Reading a Minibinder's Grip on an SRPBCC Family Protein

The target is an SRPBCC family protein from Flavobacteriales; the sequence shown may be one domain of it. Proteins of this family typically fold around a deep, greasy pocket. The binder is an 82-residue minibinder.

Target sequence: MKTLENYTIVKETEKALLIKAFVSELEKEVEFWLPKSKTEKKDEGLEIDTETWETKIEELKIPQEEDCVFVYVDKYEELEKSYKLILTATLKKINTNPWAFVPKTLVKDLGEIEENERGKFYFKIPLWFWEKNLEKIISDTLEFFNKDKEEEEKFKKNDFKLHNVEKNKS

Starting design of the binder: NAMEQAFVRFRLQKALDDVRRLLRRIRRGEVTEEVIRDLRYAFQFAEDYYENARGPPPETRALFERLKRVVAIAFKEAEANR

Modelled complex:
């Protein structure tokens, strides 16, 4: 028997429990259904039939499709563990384009498109990574290039092609 | 060139700031999957910026060494606070 010490019952039907719990095997909090017939509530936690638990963990390890975005660039370099994306300025002369890195393991798809206003290459990456890392890098890049500039001379987010990001429907 | 070296130092300083914020969260007991993931990526990005800089000046090398020390401390304390 597996004992799940910290759990919340989110929903209960006639034959099943929807459990929310931190699962150490996955190193994250997840919600999952368990058949009531394979569980027993105890003082020390929820006891779960071992075979049922192992099967559920294997199911939860199967990757779920996650929300992604497309990031477009004119130029990139492939490194050992990452891609180096070159953030090309579109409207203002800049002596050196800034760049950002995306871990190879997070790139779901990469391809060349016909050159257009969006760029020459696309990268499909998780939405959470865009929101947490790349968007911050654009903001930090603006801070770097706008130091000591008058307001009318400042770069804006739209001055870099990375702003051509499109969300895909998942 | 000089602009590229300045950009690399800027990125390394931002990574150090991020790692320091993550360390403060770890010291308050917040050792979550997200915190550990953010710590790993902050270090990987710093490595990428540093290794992509050819011939980094002494101040950039010193900054990277400081970042490595703070990252090591953060991982050690995260393990201790599990």
């Amino acid at each position: 028997m597996k004992t799940l010490e910290n759990y919340t019952i989110v929903k209960e039907t006639e034959k099943a429990l929807l459990i929310k719990a931190f699962v150490s095997e996955l190193e994250k909090e997840v919600e999952f259904w368990l058949p009531k017939s394979k569980t027993e509530k105890k003082d020390e936690g929820l006891e779960i039939d071992t075979e049922t638990w192992e099967t559920k963990i294997e199911e939860l390890k199967i990757p779920q499709e996650e929300d992604c975005v497309f990031v477009y660039v004119d130029k990139y370099e492939e490194l050992e563990k990452s891609y180096k994306l070159i953030l090309t300025a579109t409207l203002k002369k800049i002596n050196t384009n800034p760049w950002a890195f995306v871990p190879k393991t997070l790139v779901k798809d990469l391809g060349e498109i016909e050159e257009n206003e969006r760029g020459k290459f696309y990268f499909k990456i998780p939405l959470w990574f865009w929101e947490k890392n790349l968007e911050k890098i654009i903001s930090d890049t603006l801070e770097f290039f706008n130091k000591d500039k008058e307001e009318e001379e400042k770069f804006k987010k739209n001055d870099f092609k990375l702003h051509n990001v499109e969300k895909n429907k998942s | 060139n000089a602009m590229e070296q300045a950009f690399v130092r800027f990125r390394l300083q931002k990574a150090l700031d991020d790692v320091r914020r993550l360390l403060r969260r770890i010291r308050r007991g917040e050792v979550t999957e997200e915190v550990i993931r953010d710590l790993r990526y902050a270090f990987q990005f710093a490595e990428d910026y540093y290794e992509n800089a050819r011939g980094p000046p002494p101040e950039t090398r010193a900054l990277f060494e400081r970042l490595k020390r703070v990252v090591a401390i953060a991982f050690k304390e995260a393990e201790a606070n599990r």

The structures and the outcomes below are all computed, not measured, and real binding may differ.

The site on the target joins a helix to neighboring strands and loops. The helix offers positive Lys132 and Lys136, negative Asp140 and Glu143, and the aromatic Phe144. Beside it lie the aromatic Trp99 and Phe101, with Ser82 and Lys84 close by. The binder covers this surface with two helices. Helix 1 places Phe7, Phe10, Arg11 and Lys14 along the target's helix, and helix 2 brings Phe45, Asp48 and Tyr49 to the strands. Each mutant below is compared with the running best, which at first is the starting design.

1. Relative to the running best, would Ala6→Trp, Arg11→Trp and Asp48→Tyr together be expected to raise or lower binding to the target? In the binder, Ala6 rests on the target's Phe144, Arg11 forms a salt bridge with Asp140 while sitting near the like-charged Lys136, and Asp48 hydrogen-bonds to Ser82 and lies against Phe101.
Result: Lower it, most likely, and by a large margin, so the starting design remains the running best. The model finds no reliable placement for the three new side chains. One inference is that bulky Trp6 crowds a spot where small Ala fits, but the swaps came together and none can be blamed alone.

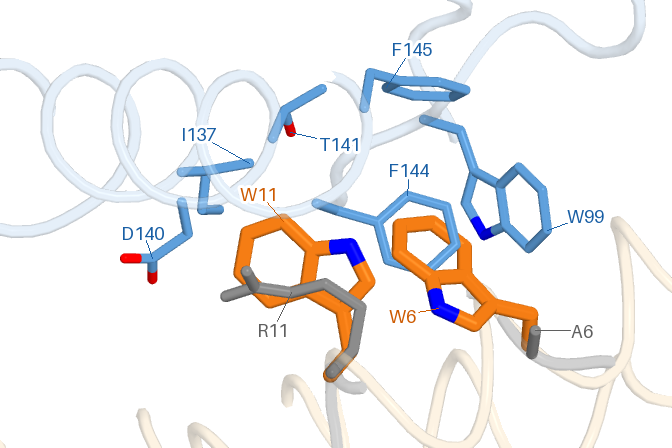
Ala6→Trp and Arg11→Trp laid onto the earlier design's pose, with old side chains gray, new ones orange, and target residues including Trp99, Asp140 and Phe144 blue. In every panel, a dashed line is a polar contact in that particular model; the text follows the consensus of the predictions, so the two can differ.

2. Tell me if Phe10→Trp with Glu34→Asp compromises binding. The binder's Phe10 packs against the target's Asp140, Glu143 and Phe144, and Glu34 forms a salt bridge with Lys132.
Result: Yes, binding is predicted to be badly compromised, and the running best is unchanged. Neither new residue has a dependable modelled position. Asp34 keeps the negative charge, so the larger ring at position 10 is the likelier problem, though this pair cannot prove it.

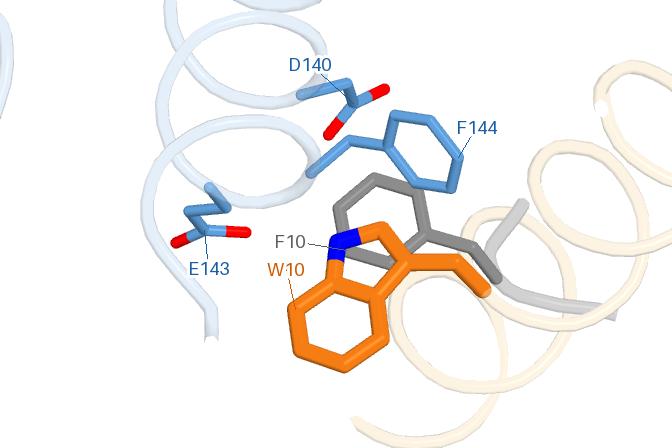
Phe10→Trp, shown with the target's Asp140, Glu143 and Phe144.

3. Assess whether Phe7→Trp, Phe10→Leu and Tyr49→Arg damage binding to the target. Phe7 nestles among the target's Pro98, Trp99 and Phe144, and Phe10 covers Asp140, Glu143 and Phe144. Tyr49 lies on Trp99 and Phe101, and its side chain hydrogen-bonds to the backbone of Trp99.
Result: They do; binding is expected to suffer heavily, and this mutant is set aside. The new contacts cannot be read with confidence. Arg49 plausibly hurts by putting a charged chain where a ring had covered two aromatic residues, but its share is not isolated.

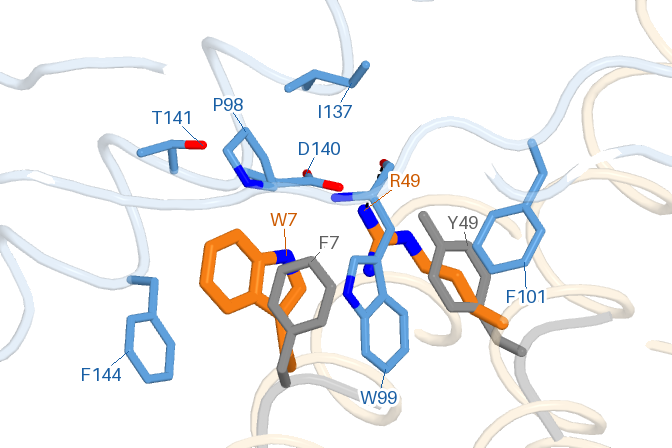
Phe7→Trp and Tyr49→Arg, shown with target residues including Pro98, Trp99, Phe101 and Phe144.

4. I'd be very thankful if you could tell me whether the Arg11→His, Asp38→Ser, Asp48→Asn variant loses or gains affinity relative to the running best. Arg11 pairs with the target's Asp140, Asp38 forms a salt bridge with Lys132, and Asp48 hydrogen-bonds to Ser82 and touches Phe101.
Result: It loses affinity, by a large predicted step, and the starting design still leads. No trustworthy pose shows what the replacements touch. All three swaps remove or weaken a charge, and two of those charges had opposite partners on the target, which may explain part of the fall.

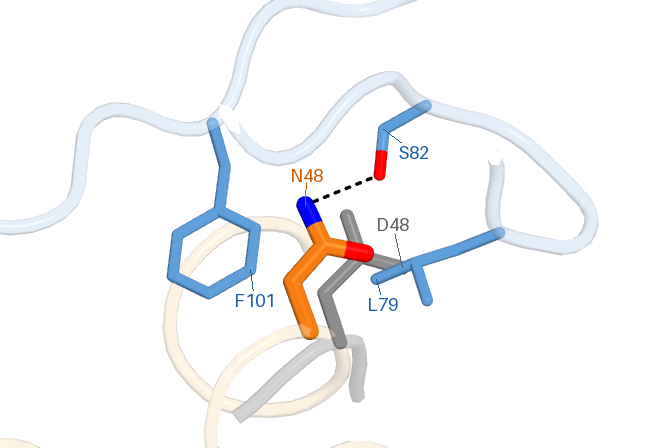
Asp48→Asn, shown with the target's Leu79, Ser82 and Phe101.

5. Relative to the running best, would Ala6→Met plus Tyr49→Phe be expected to raise or lower binding? Ala6 sits against the target's Phe144. Tyr49 covers Trp99 and Phe101 and hydrogen-bonds to the backbone of Trp99.
Result: Lower it, most likely, and severely; the running best does not change. The model is unsure where either new side chain goes. Phe49 lacks the hydroxyl of Tyr, and Met6 is larger than Ala, but the contacts do not show which change matters.

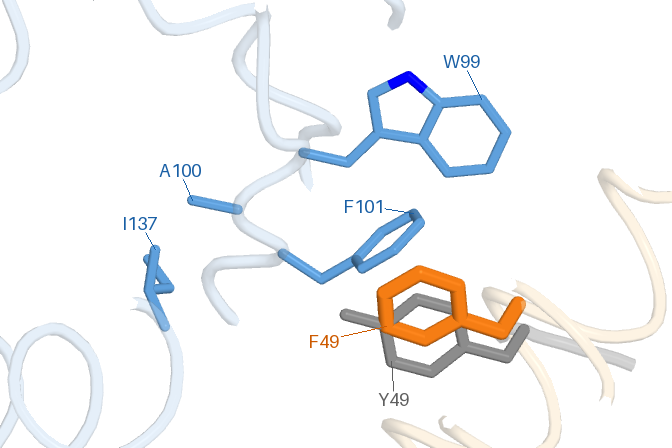
Tyr49→Phe, shown with the target's Trp99, Ala100, Phe101 and Ile137.

6. Tell me if Val8→Ile, Ala15→Thr and Tyr49→Leu compromise binding. Val8 packs on the target's Trp99, Ala15 has no steady contact, and Tyr49 has the packing and hydrogen bond described above.
Result: They don't; they are predicted to strengthen it, and this mutant becomes the running best. Ile8 stays on Trp99 and Thr15 still touches nothing steadily. Leu49 gives up the hydrogen bond yet keeps both Trp99 and Phe101. It seems that greasy cover can suffice at position 49, though the gain belongs to the trio.

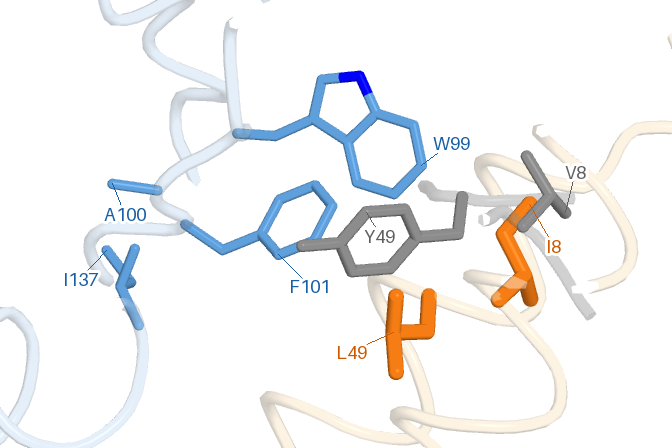
Tyr49→Leu and Val8→Ile, shown with the target's Trp99, Ala100, Phe101 and Ile137.

7. Assess whether Phe10→Ala and Leu49→Val damage binding to the target. Phe10 covers the target's Asp140, Glu143 and Phe144, while Leu49 spans Trp99 and Phe101.
Result: They do; binding is expected to suffer greatly, so the previous mutant stays in front. Ala10 makes no steady contact, and Val49 keeps Phe101 but loses Trp99. Both side chains have become smaller, and the likely cost is lost nonpolar cover. How that cost divides between them is unknown.

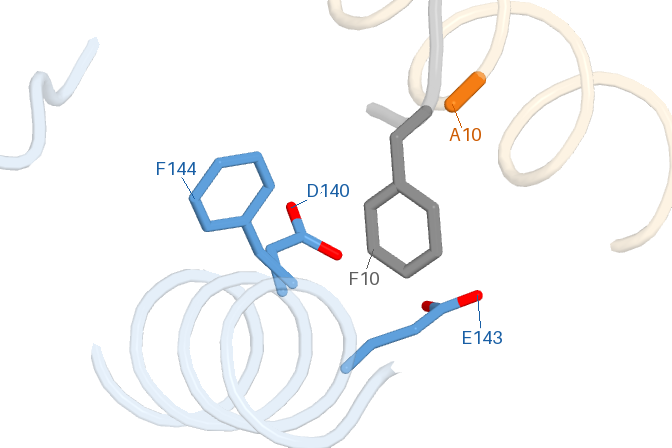
Phe10→Ala, shown with the target's Asp140, Glu143 and Phe144.

8. I'd be very thankful if you could tell me whether the Met3→Phe, Asn52→Glu variant loses or gains affinity relative to the running best. Met3 packs on the target's Phe144. Asn52 hydrogen-bonds to Lys84 and touches Lys84 and Phe101.
Result: It gains affinity, according to the prediction, and becomes the new running best. Phe3 reaches Phe145 as well as Phe144. Glu52 forms a salt bridge with Lys84 and adds contact with Trp99, though it also sits near the like-charged Glu77. Both swaps add contacts, so the gain cannot be assigned to either.

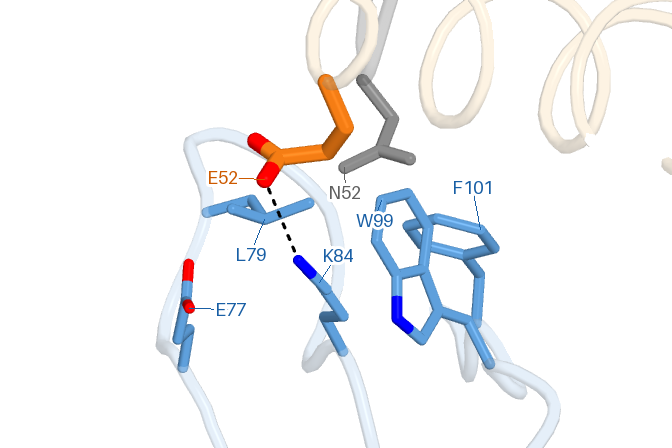
Asn52→Glu, shown with target residues Glu77, Leu79, Lys84, Trp99 and Phe101.

9. Relative to the running best, would Phe3→Leu, Arg11→Glu and Arg40→His be expected to raise or lower binding? Phe3 packs on the target's Phe144 and Phe145. Arg11 pairs with Asp140 and hydrogen-bonds to the backbone of Trp99. Arg40 has no steady contact.
Result: Neither; it would likely leave binding about unchanged, and the running best is kept. Leu3 holds Phe144 but not Phe145, and His40 touches nothing steadily. Glu11 now pairs with Lys136 while sitting near the like-charged Asp140. With both charges nearby on the target, a reversed charge may simply trade one partner for another.

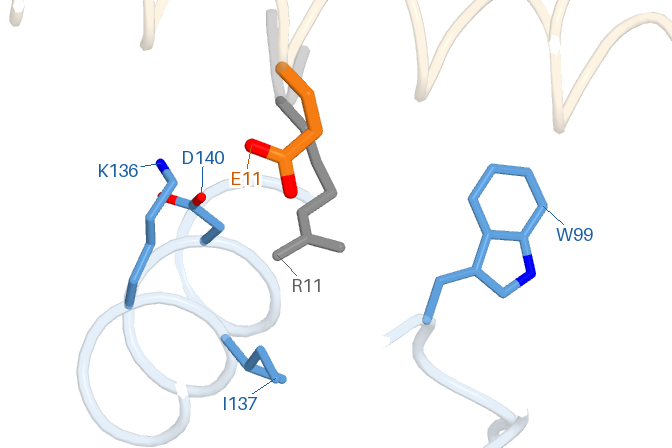
Arg11→Glu, shown with the target's Trp99, Lys136, Ile137 and Asp140.

10. Tell me if Tyr41→Phe, Gly55→Asn and Pro56→Ile compromise binding. Tyr41 packs against the target's Pro103, Leu106 and Trp128; Gly55 and Pro56, in a loop, have no steady contact.
Result: Yes, binding is predicted to be strongly compromised, and nothing is carried forward. Phe41 keeps all three of its neighbors, and the loop residues still touch nothing steadily. Elsewhere, Leu49 loses Trp99 and Thr15 loses a hydrogen bond to Lys136. These changes do not explain so large a fall.

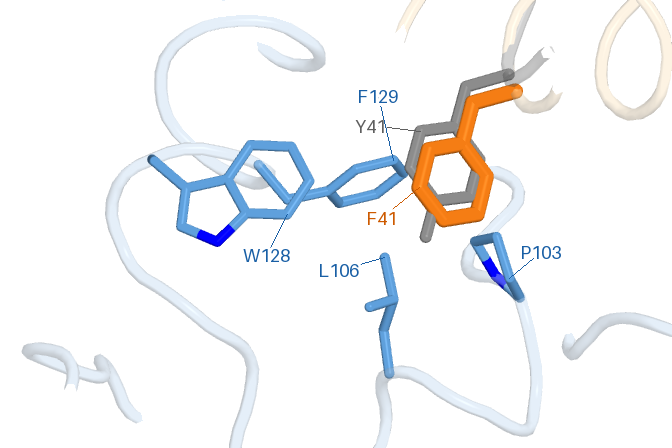
Tyr41→Phe, shown with the target's Pro103, Leu106, Trp128 and Phe129.

11. Assess whether Lys14→Pro and Asp38→Ser damage binding to the target. Lys14 lies on the target's Asp140 and forms a salt bridge with Glu143; Asp38 forms one with Lys132.
Result: They do; binding is expected to suffer by a wide margin, and the running best stands. Pro14 only grazes its old neighbors, and Ser38 has little hold on Lys132. Proline fits poorly in the middle of a helix, which is a likely cause, although the lost charge at position 38 may contribute.

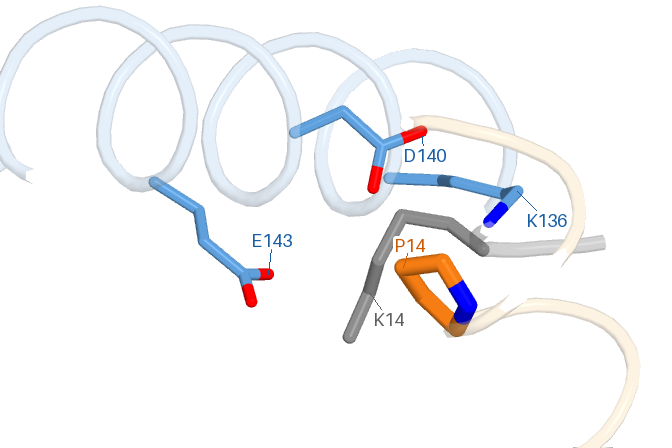
Lys14→Pro, shown with the target's Lys136, Asp140 and Glu143.

12. I'd be very thankful if you could tell me whether the Asp18→Ser, Phe45→Asn variant loses or gains affinity relative to the running best. Asp18 forms a salt bridge with the target's Lys136, and Phe45 packs on Phe101 and Lys136.
Result: It loses affinity, by a clear predicted amount, and is not kept. Ser18 has only marginal contact with Lys136, and Asn45 has little with Phe101. Small, polar Asn is probably a weak substitute for an aromatic ring here, but the lost charge at position 18 came with it.

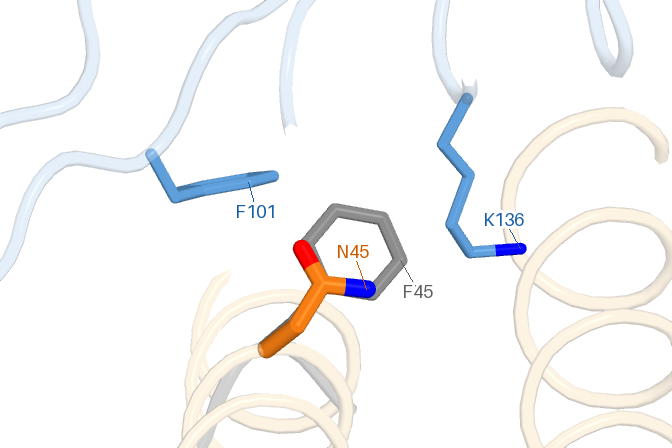
Phe45→Asn, shown with the target's Phe101 and Lys136.

13. Relative to the running best, would Glu34→Pro, Ile36→Phe and Glu52→Val be expected to raise or lower binding? Glu34 forms a salt bridge with the target's Lys132, and Ile36 has no steady contact. Glu52 pairs with Lys84, packs on Lys84, Trp99 and Phe101, and sits near Glu77.
Result: Neither; it would likely leave binding about the same, so the running best holds. Pro34 makes little contact and Phe36 none that is steady. Val52 gives up the salt bridge but packs on Leu79, Trp99 and Phe101. Nonpolar contact may offset the lost charge pair.

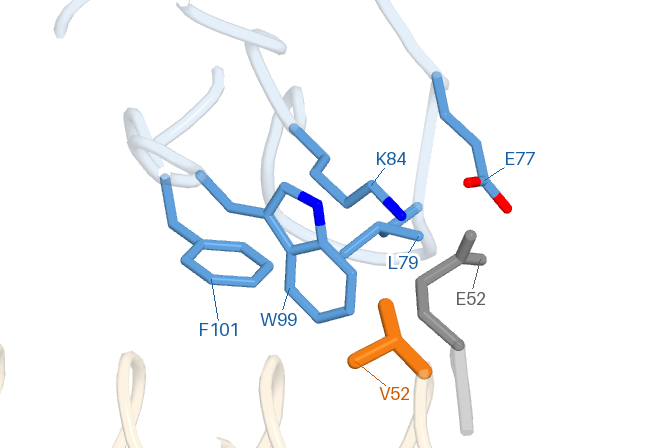
Glu52→Val, shown with the target's Glu77, Leu79, Lys84, Trp99 and Phe101.

14. Tell me if Arg11→Tyr with Thr15→Ser compromises binding. Arg11 pairs with the target's Asp140 and hydrogen-bonds to the backbone of Trp99, while Thr15 hydrogen-bonds to Lys136.
Result: Yes, binding is predicted to be severely compromised, and the running best survives. Tyr11 still lies against Asp140 but has neither the salt bridge nor the hydrogen bond, and Ser15 has no steady contact. An uncharged side chain at position 11 probably cannot replace the charge pairing, though Ser15 may share the blame.

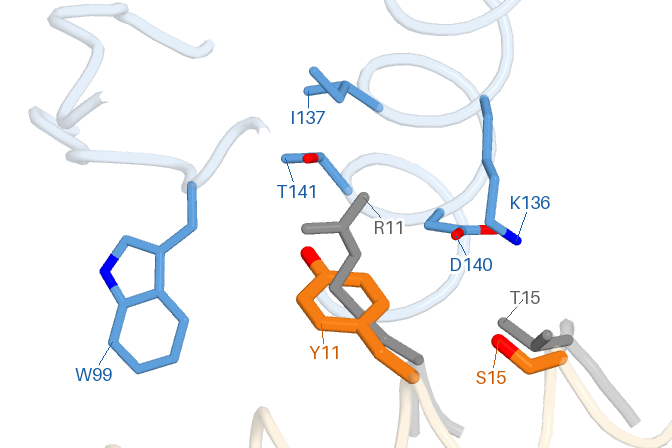
Arg11→Tyr and Thr15→Ser, shown with target residues including Trp99, Lys136 and Asp140.

15. Assess whether Phe10→Leu, Gln44→His and Glu52→Gly damage binding to the target. Phe10 packs on the target's Asp140, Glu143 and Phe144. Gln44 hydrogen-bonds to Ser82 and the backbone of Lys81, and touches Pro103. Glu52 has the contacts described in mutant 13.
Result: They don't; binding is predicted to improve, and this mutant becomes the running best. Leu10 keeps all three neighbors of Phe10. His44 has no steady contact, and Gly52 hydrogen-bonds to Lys84 through its own backbone. Lys14 gains a salt bridge with Asp140, while Asp18 and Glu34 lose theirs. The contacts do not show which swap brings the gain.

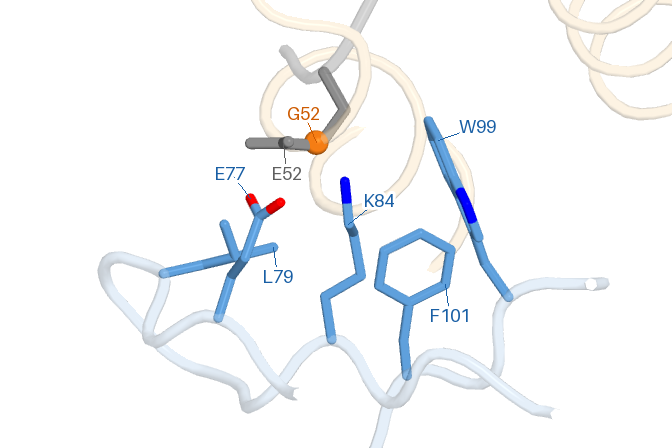
Glu52→Gly, shown with the target's Glu77, Leu79, Lys84, Trp99 and Phe101.

Mutant 15 is the overall best, with a large predicted improvement over the starting design.

Final design of the binder: NAFEQAFIRLRLQKTLDDVRRLLRRIRRGEVTEEVIRDLRYAFHFAEDLYEGARGPPPETRALFERLKRVVAIAFKEAEANR

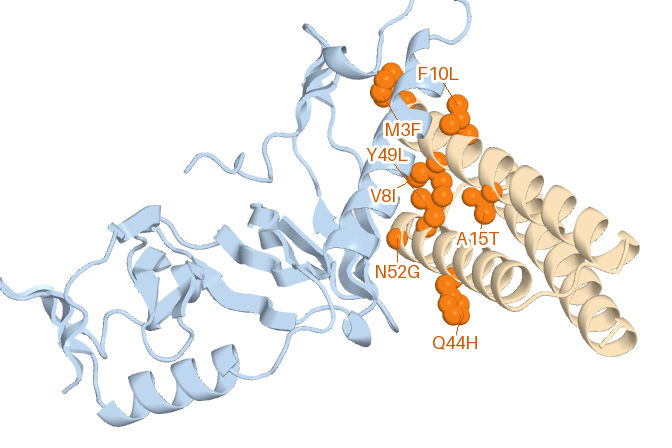
The whole final complex, with the target pale blue, the binder pale orange, and the side chains that differ from the start shown as orange spheres.

What this target wants from a binder

The predictions favor nonpolar cover over the target's aromatic residues. Phe3, Phe7 and Leu10 serve Phe144, Ile8 and Leu49 serve Trp99, and Leu49 and Phe45 serve Phe101. Size matters along with greasiness. At position 10, Phe and Leu both appear in strong designs, while Trp and Ala appear only in mutants that fall sharply. At position 49, Leu sits in the best design, whereas Arg, Phe and Val each accompany a large fall. Position 6 seems to want small Ala, since both larger replacements came with heavy losses. All of these swaps had company, so they are leanings, not rules.

Charge matters along the target's helix. Position 11 appears to want a charged side chain: Arg pairs with Asp140, Glu can turn to Lys136, and the mutants with His, Trp or Tyr there all drop far. Lys14 suits Asp140 and Glu143, and proline there is best avoided. Asp48, which bonds to Ser82, is worth keeping, since both mutants that changed it fared much worse.

Other places are more forgiving. Position 52 appears in strong designs as Glu or Gly, and Val roughly holds level. The salt bridge from Glu34 to Lys132 is absent from the best design, so it seems dispensable. Tyr41 is best left alone for now, because the mutant that changed it fell for reasons its contacts do not reveal.